The target is the bacterial large ribosomal subunit protein bL21.

Target sequence: MTIAVIATGGKQYIVTKDTKVRVEKIDGKKGDTVTFDTVLLIADDAGKACKLGTPKIAGAVVTAKILRQGRAKKVIIGKYKNKTRYRRTQGHKQYFTEVEISNIQEKKG

Starting minibinder sequence: GVRDLLRALRNAIPSNAYDLYDELARAAIKAAREGDFRRLREIERLFRRLRRKFRGEPDIVNIINAVRLQMRYLFRRARARMQ

Predicted complex (target, then binder):
């Protein structure tokens, strides 16, 4: 099984085919195909055949399909049993796009 | 080993940084596969030091972060097999 690390929206994500990942918001709707062309690492899941970018792996892409757009909630207090949970914060929450990884390609074509 | 990688990284120049990170990646993967948690903590501290040293080099920082994510992935797999 191939794993990859992609960079998008200033963050890095480890991905494999057919997995769901929440990334920084990307414009689009459910069913849209997204291509991540900043691939920093590709390896097998045993840690063999590791390839690193310099700074990215030229020609490598990861394709995915948008599942939904969402908004993350922030929990401030919640570990003590007699504490009130605070579920709402002021201002904007972090928006995310959930995608399902379709393919990891080491080279275009 | 890890001690040799630490010495090399302290002397690294930007043009050689990617080769050193490949060696570090292999050491981290080996430690994760063997369940060597103490060595994994030492390698994690090394990643933090590297990010500070190269904080003006976002491309290098991105590679450091990518290797760290792979190490954590292999670590979780090794722990799941032990459970």
């Amino acid at each position: 099984m191939t794993i990859a690390v992609i960079a998008t929206g200033g963050k890095q994500y480890i991905v494999t085919k057919d997995t769901k990942v929440r990334v920084e918001k990307i414009d689009g709707k459910k069913g849209d195909t997204v291509t991540f062309d900043t691939v920093l690492l590709i390896a097998d899941d045993a840690g063999k055949a590791c390839k690193l970018g310099t700074p990215k792996i030229a020609g490598a892409v990861v394709t995915a399909k948008i599942l939904r757009q969402g908004r993350a909630k922030k929990v401030i207090i919640g570990k003590y049993k007699n504490k009130t949970r605070y579920r709402r914060t002021q201002g904007h929450k972090q928006y995310f796009t959930e995608v399902e990884i379709s393919n990891i390609q080491e080279k275009k074509g | 080993g890890v001690r040799d990688l630490l010495r090399a990284l302290r002397n690294a120049i930007p043009s050689n940084a990617y080769d050193l990170y490949d060696e570090l990646a292999r050491a981290a993967i080996k430690a994760a596969r063997e369940g060597d948690f103490r060595r994994l903590r030492e390698i994690e501290r090394l990643f933090r030091r590297l990010r500070r040293k190269f904080r003006g080099e976002p491309d290098i920082v991105n590679i450091i972060n990518a290797v760290r994510l792979q190490m954590r992935y292999l670590f979780r797999r090794a722990r799941a097999r032990m459970q």

All structures and changes in binding described here are computed predictions, not laboratory measurements.

Trial 1 makes the substitution D59G in helix 4 of the binder, and predicted binding is weaker. Asp59 rests against the target's Pro55, in a loop. The variant cannot be placed reliably on the target, so its contacts are unknown. Glycine has no side chain to offer the proline and tends to loosen helices, and either effect could matter. The starting sequence remains the working design.

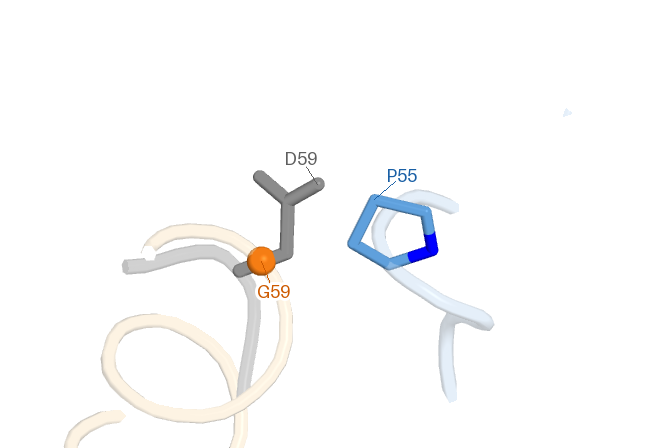
D59G beside the target's Pro55, with the old side chain in gray, the new one in orange and target residues in blue. Only one of the repeated predictions is pictured each time, with dashes for its possible hydrogen bonds; a bond that most other predictions lack is treated as absent in the text.

Trial 2 tries L69N, further along helix 4. Predicted binding is much weaker. Leu69 lies against the target's Val5, Gln12 and Tyr13, and with asparagine there, no dependable binding arrangement emerges. The starting design probably relies on that nonpolar packing, which a polar amide replaces poorly. The substitution is dropped.

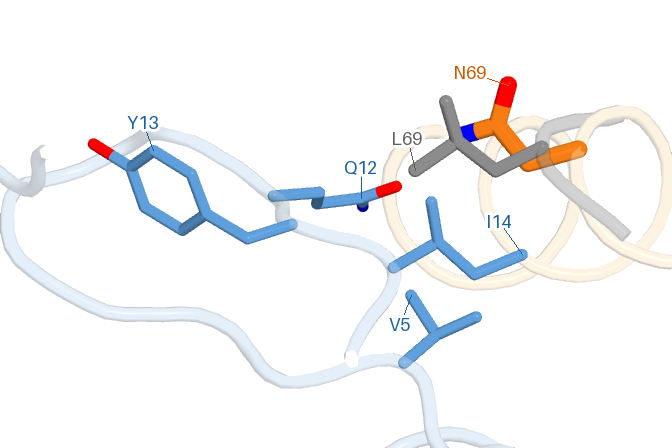
L69N with the target's Val5, Gln12, Tyr13 and Ile14.

Trial 3 combines D22E, N62I, L69M and Q70F, and the set is computed to be strongly favorable. In binder helix 2, Asp22 only grazes the target's Leu52, whereas the longer Glu22 packs against it and hydrogen-bonds to its backbone. In helix 4, Ile62 replaces the hydrogen bond from Asn62 to the target's Gln12 with one through its backbone, and adds packing on target Leu40. Met69 stays on the target's Gln12 and Tyr13 but trades Val5 for Ile14. Phe70 keeps the glutamine's contacts with target Ile3 and Leu41 and also reaches Ala43.

Elsewhere, binder Arg26 now meets target Cys50 and the backbone of binder Ala66 bonds to target Gln12, while binder Ile29 loses its contact with target Gly47 and binder Asn65 its bond to Gln12. Better nonpolar coverage of the target's strands plausibly explains the gain, though no single substitution can be credited. This variant becomes the working design.

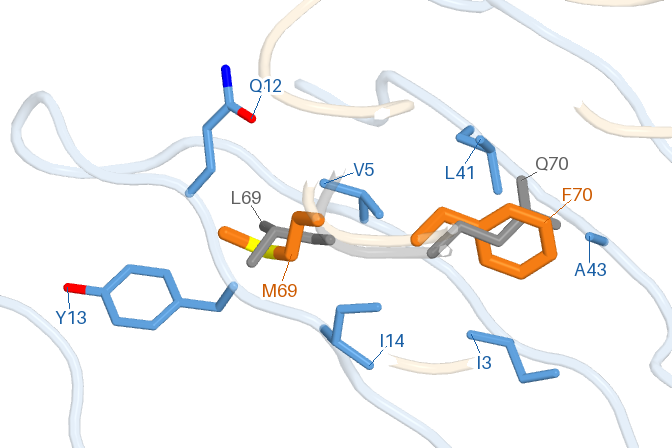
Q70F and L69M with the target's Ile3, Val5, Gln12, Tyr13, Ile14, Leu41 and Ala43.

Trial 4 introduces A25V in helix 2, leaving predicted binding essentially unchanged. Valine settles against the target's Cys50, which alanine hardly reaches. However, binder Glu22 stops packing on target Leu52, and binder Ile29 loses contact with that same cysteine. The gain and losses may cancel, and Ala25 stays.

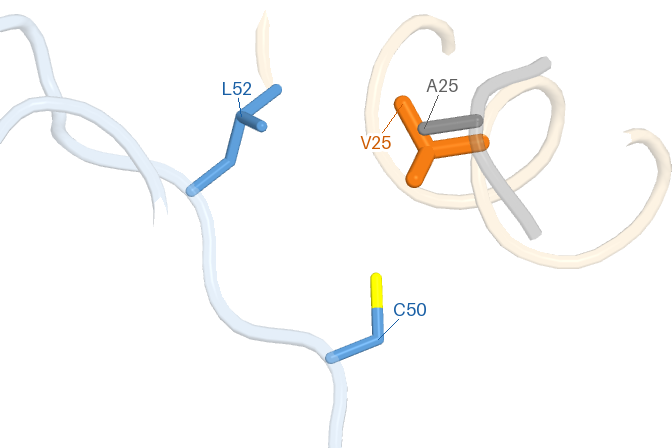
A25V near the target's Cys50 and Leu52.

Trial 5 makes Y18T, R26E, N65I and R77L together, and predicted binding is far weaker. In the working design, helix 2 places Tyr18 on the target's Thr54, and its Arg26 hydrogen-bonds to the backbone of target Cys50. In helix 4, Asn65 brushes target Gln12 and Arg77 forms a salt bridge with target Asp45. The variant has no trustworthy placement. Losing an aromatic ring, reversing one charge and removing another could each contribute, and none of the substitutions is kept.

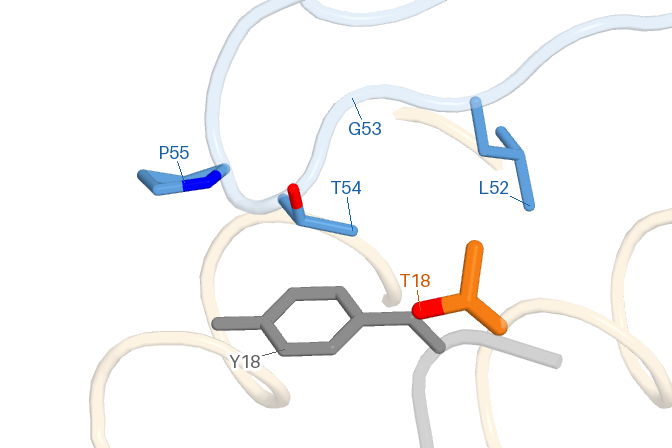
Y18T beside the target's Leu52, Gly53, Thr54 and Pro55.

Trial 6 tests M69N, and predicted binding is stronger. Methionine's packing on the target's Gln12, Tyr13 and Ile14 gives way to a hydrogen bond from Asn69 to that glutamine. Asparagine at this position is very unfavorable in trial 2, so its effect appears to depend on context. Perhaps, with Ile62 and Phe70 now supplying nonpolar contact, the binder can afford a polar partner here. Asn69 joins the working design.

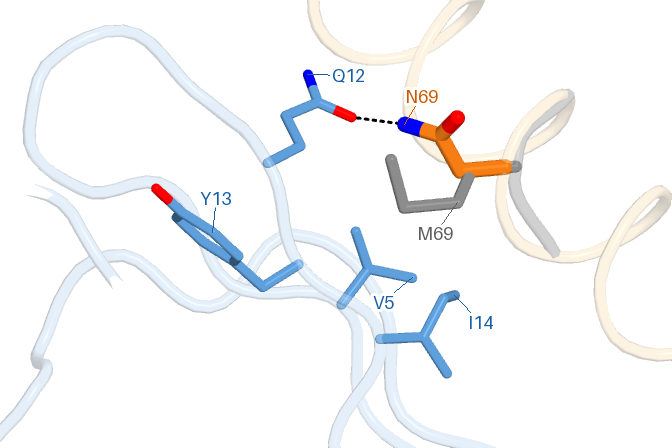
M69N with the target's Val5, Gln12, Tyr13 and Ile14.

Trial 7 brings Y18H, I63R, A66G and F70G, a combination computed to be highly unfavorable. Beforehand, binder Tyr18 touches target Thr54, and binder Ile63 lies on target Leu52, Gly53 and Pro55. Binder Ala66 sits against target Val5 and Leu40, while binder Phe70 covers target Ile3, Leu41 and Ala43. The new contacts are too uncertain to read. The glycines probably strip away packing and destabilize helix 4, while arginine brings charge to a largely nonpolar patch. The set is discarded.

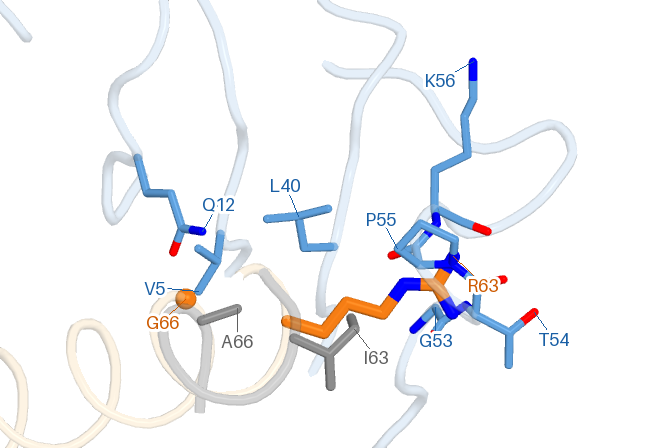
I63R and A66G, laid onto the earlier design's pose, with target residues including Val5, Gln12, Leu40 and Pro55.

Trial 8 makes Y21L in helix 2, which is computed to be favorable. Both tyrosine and leucine only skim the target's Leu52, so the direct contacts do not explain the result. Binder Ile63 does gain a contact with target Leu40, suggesting a small adjustment in how the helices sit. Leu21 is carried forward.

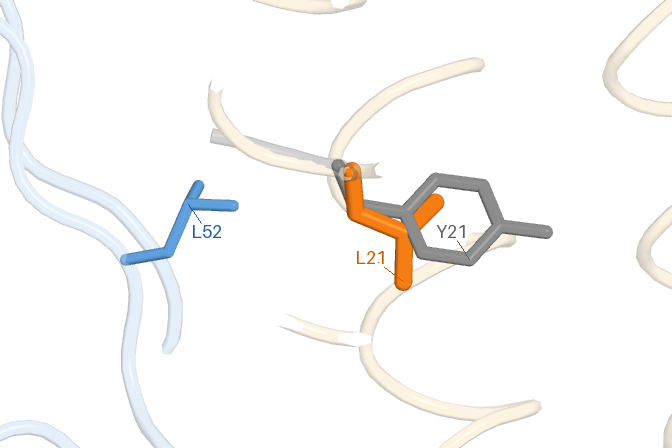
Y21L near the target's Leu52.

Trial 9 applies A25M, R33S, I62L and R77Y. Predicted binding is weaker. Met25 reaches the target's Leu41, Cys50 and Leu52, Leu62 preserves the isoleucine's contacts, and binder Val67 and Asn69 gain packing. Against this, Ser33 in helix 2 loses the arginine's packing on target Ala46 and the hydrogen bond to its backbone. Binder Tyr77 still touches target Asp45 but cannot form a salt bridge. The lost polar interactions may outweigh the extra packing, and the working design stands.

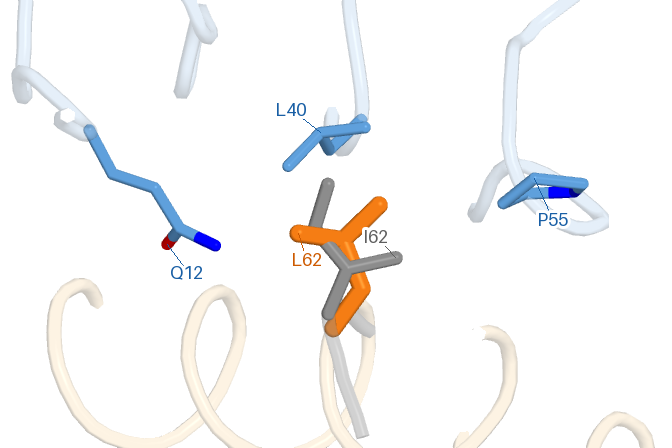
I62L with the target's Gln12, Leu40 and Pro55.

Trial 10 combines L21F, I62D, N69L and F70M, and predicted binding stays about level. Phe21, like leucine, scarcely meets the target's Leu52. Asp62 keeps the backbone hydrogen bond to target Gln12 but loses Leu40, and Met70 retains only target Leu41. Meanwhile, Leu69 exchanges a hydrogen bond for packing on target Val5, Gln12, Tyr13 and Ile14, and binder Tyr73 gains target Met1. Packing at binder position 69 may compensate for losses at 62 and 70, which would fit trials 2 and 6. The variant is not adopted.

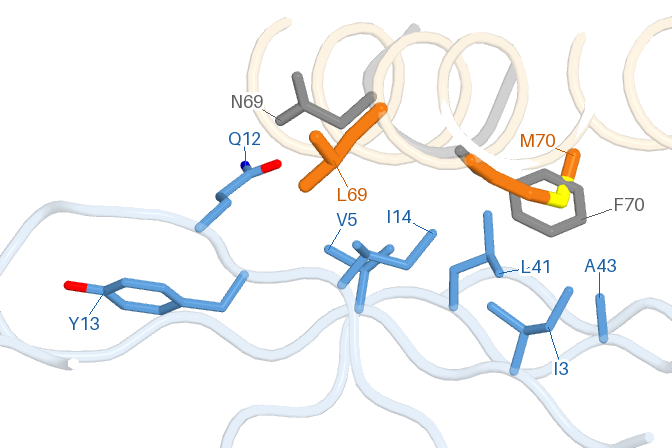
F70M and N69L with the target's Ile3, Val5, Gln12, Tyr13, Ile14, Leu41 and Ala43.

Trial 11 introduces R33A, A66V, Y73L and L74F, and predicted binding is much weaker. Ala33 still touches the target's Ala46, without the hydrogen bond. Val66 keeps target Leu40 but loses Val5 and the backbone bond to Gln12. In helix 4, Leu73 holds target Ile14 and gives up Ile3, which binder Phe74 now contacts. The binder's Arg26 switches its hydrogen bond from target Cys50 to Gly47, and binder Ile29 and Asp59 lose packing. Such scattered changes suggest a shifted binder, possibly pushed by the branched valine, although its effect is not isolated. The working design is retained.

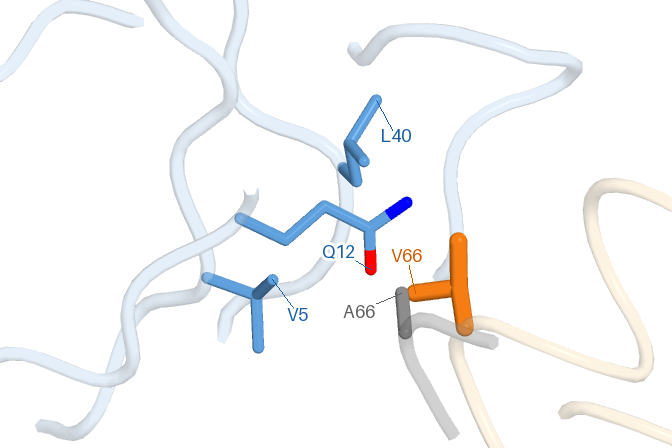
A66V with the target's Val5, Gln12 and Leu40.

Trial 12 tests A66S alone, and it is computed to be unfavorable. Serine keeps alanine's packing on the target's Val5 and Leu40 and its backbone bond to Gln12, while binder Asn69 gains target Ile14. No lost contact accounts for the result. One possibility is the cost of burying a hydroxyl against nonpolar side chains, and another is serine's poorer fit to a helix. Ala66 remains.

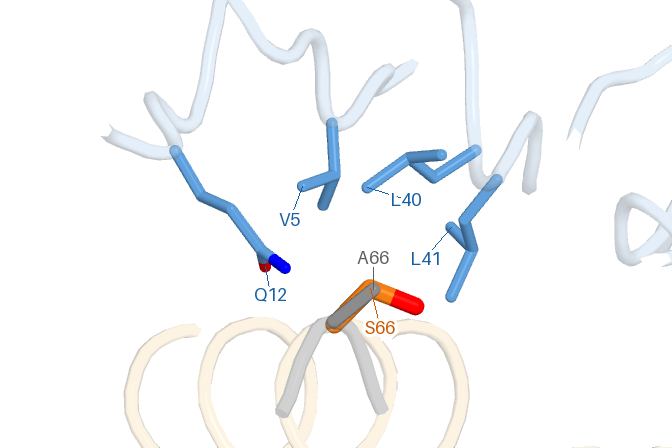
A66S with the target's Val5, Gln12, Leu40 and Leu41.

Trial 13 makes F70Y, and predicted binding is weaker. Tyrosine retains the target's Ile3, Leu41 and Ala43, adds Cys50 and hydrogen-bonds to the backbone of Asp44. Yet binder Arg26 loses both its packing and its hydrogen bond at target Cys50. The added hydroxyl may displace a more useful interaction, a reminder to inspect the neighbors whenever a side chain gains contacts. Phe70 is kept.

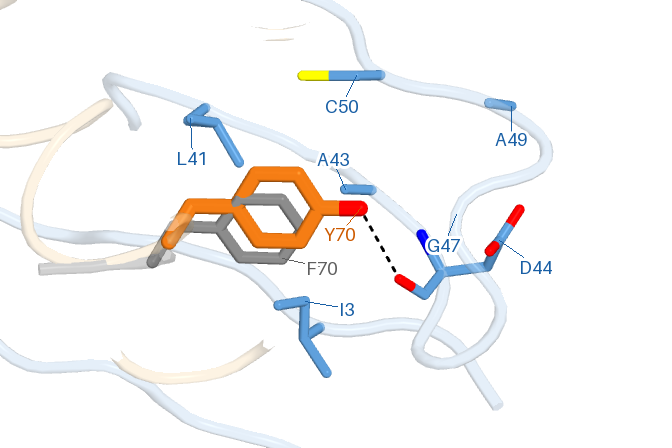
F70Y with target residues including Ile3, Leu41, Ala43, Asp44 and Cys50.

Trial 14 groups I13T, I62E, N65Q and Y73F, with a computed effect that is roughly neutral. Binder position 13, in a loop, has no lasting contact with the target before or after. Glu62 keeps both the backbone bond to target Gln12 and the packing on Leu40, presumably using its methylene groups for the latter. Gln65 lies more fully against target Gln12 than asparagine does. Phe73 adds target Met1 to Ile3 and Ile14, and binder Asn69 also reaches Ile14. The main contacts survive, and the working design stays as it is.

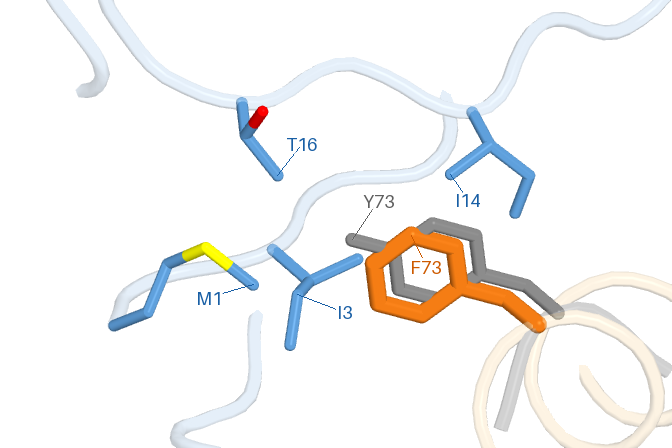
Y73F with the target's Met1, Ile3, Ile14 and Thr16.

Trial 15 tries A66R, which is computed to be unfavorable. Arginine touches the target's Leu40 but loses Val5 and the backbone bond to Gln12. Binder Arg26 loses its hydrogen bond to target Cys50, and binder Ile29 and Asp59 lose packing, while binder Glu22 and Ala25 gain some. The resemblance to trial 11 suggests that a bulky residue at position 66 keeps helix 4 from sitting close to the target. Alanine is retained.

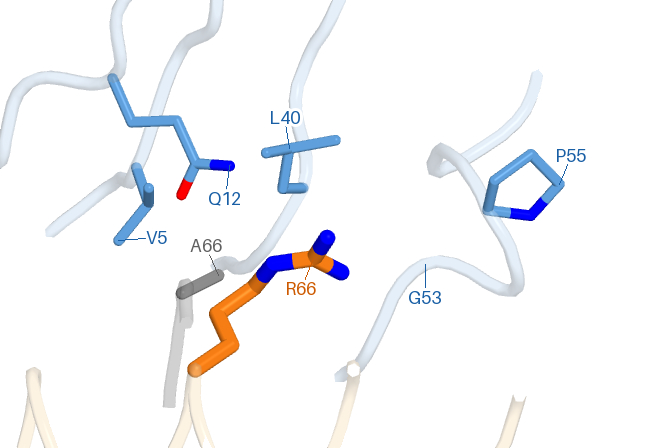
A66R with the target's Val5, Gln12, Leu40, Gly53 and Pro55.

Trial 16 introduces I63K, and predicted binding is weaker. Lysine stays on the target's Leu52, Gly53 and Pro55 and adds a hydrogen bond to the proline's backbone. It loses target Leu40, however, and binder Asp59 comes away from the proline. This patch seems to suit a branched nonpolar side chain better than a flexible charged one, and Ile63 stays.

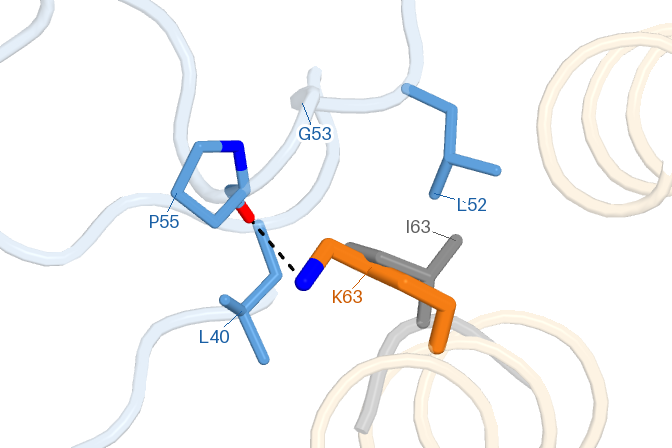
I63K with the target's Leu40, Leu52, Gly53 and Pro55.

Trial 17 makes Y73F on its own, with no appreciable change in predicted binding. Either ring lies against the target's Ile3 and Ile14, and phenylalanine also touches Met1. The tyrosine hydroxyl therefore appears dispensable, in agreement with trial 14. The substitution is not carried forward.

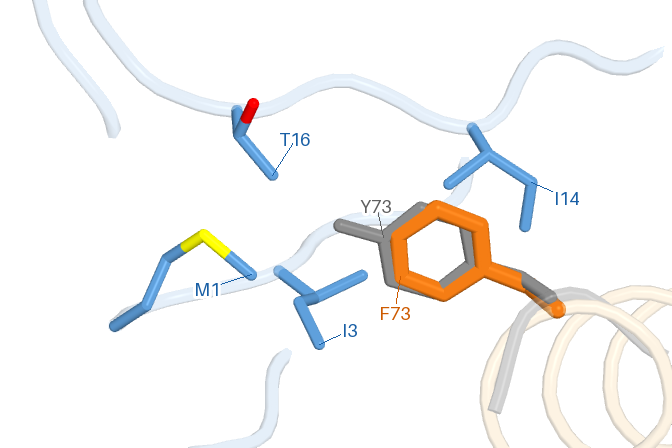
Y73F beside the target's Met1, Ile3, Ile14 and Thr16.

The best design overall is the working design from trial 8. It differs from the start by Y21L, D22E, N62I, L69N and Q70F, its interface is modelled with confidence, and its predicted binding is much stronger.

Final sequence: GVRDLLRALRNAIPSNAYDLLEELARAAIKAAREGDFRRLREIERLFRRLRRKFRGEPDIVIIINAVRNFMRYLFRRARARMQ

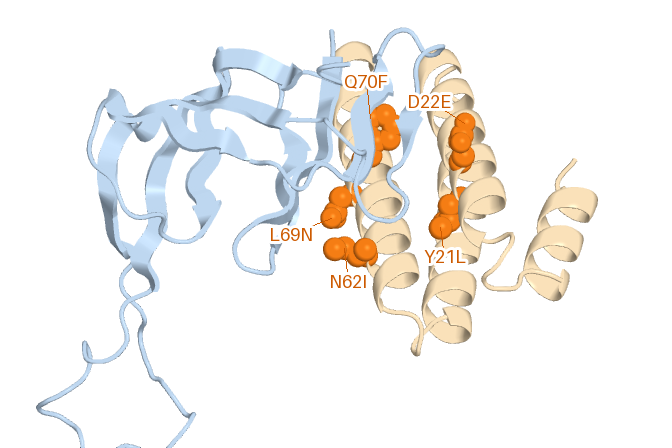
The final complex, with the target in pale blue, the binder in pale orange and side chains that differ from the start as orange spheres.

Against this target, the predictions favor a binder whose helix 4 lays a mostly nonpolar face across the target's strands. Position 63 suits isoleucine, which spans the target's Leu40, Leu52, Gly53 and Pro55. Position 66 suits alanine, small enough to fit against target Val5 and Leu40 while the binder's backbone bonds to Gln12. Position 70 suits phenylalanine over target Ile3, Leu41 and Ala43, and position 73 accepts tyrosine or phenylalanine over target Ile3 and Ile14. Position 62 appears more tolerant, perhaps because its hydrogen bond uses the backbone. At position 69, leucine is favored over asparagine in the starting design, but asparagine is favored over methionine once nearby packing is in place.

Polar contacts border this face in the best design. Binder Arg26 and Arg33 hydrogen-bond to the target's backbone at Cys50 and Ala46, and binder Arg77 pairs with target Asp45. Helix 2 also rests Tyr18 and Glu22 on the target's Thr54 and Leu52. These binder positions change only in groups, so their individual worth is less certain than the preference for leucine over tyrosine at 21.

The predictions argue against glycine at 59, positive charge at 63, bulk or polarity at 66, a ring hydroxyl at 70, and combinations that remove the bordering arginines. They favor added contact where it leaves the main existing interactions intact.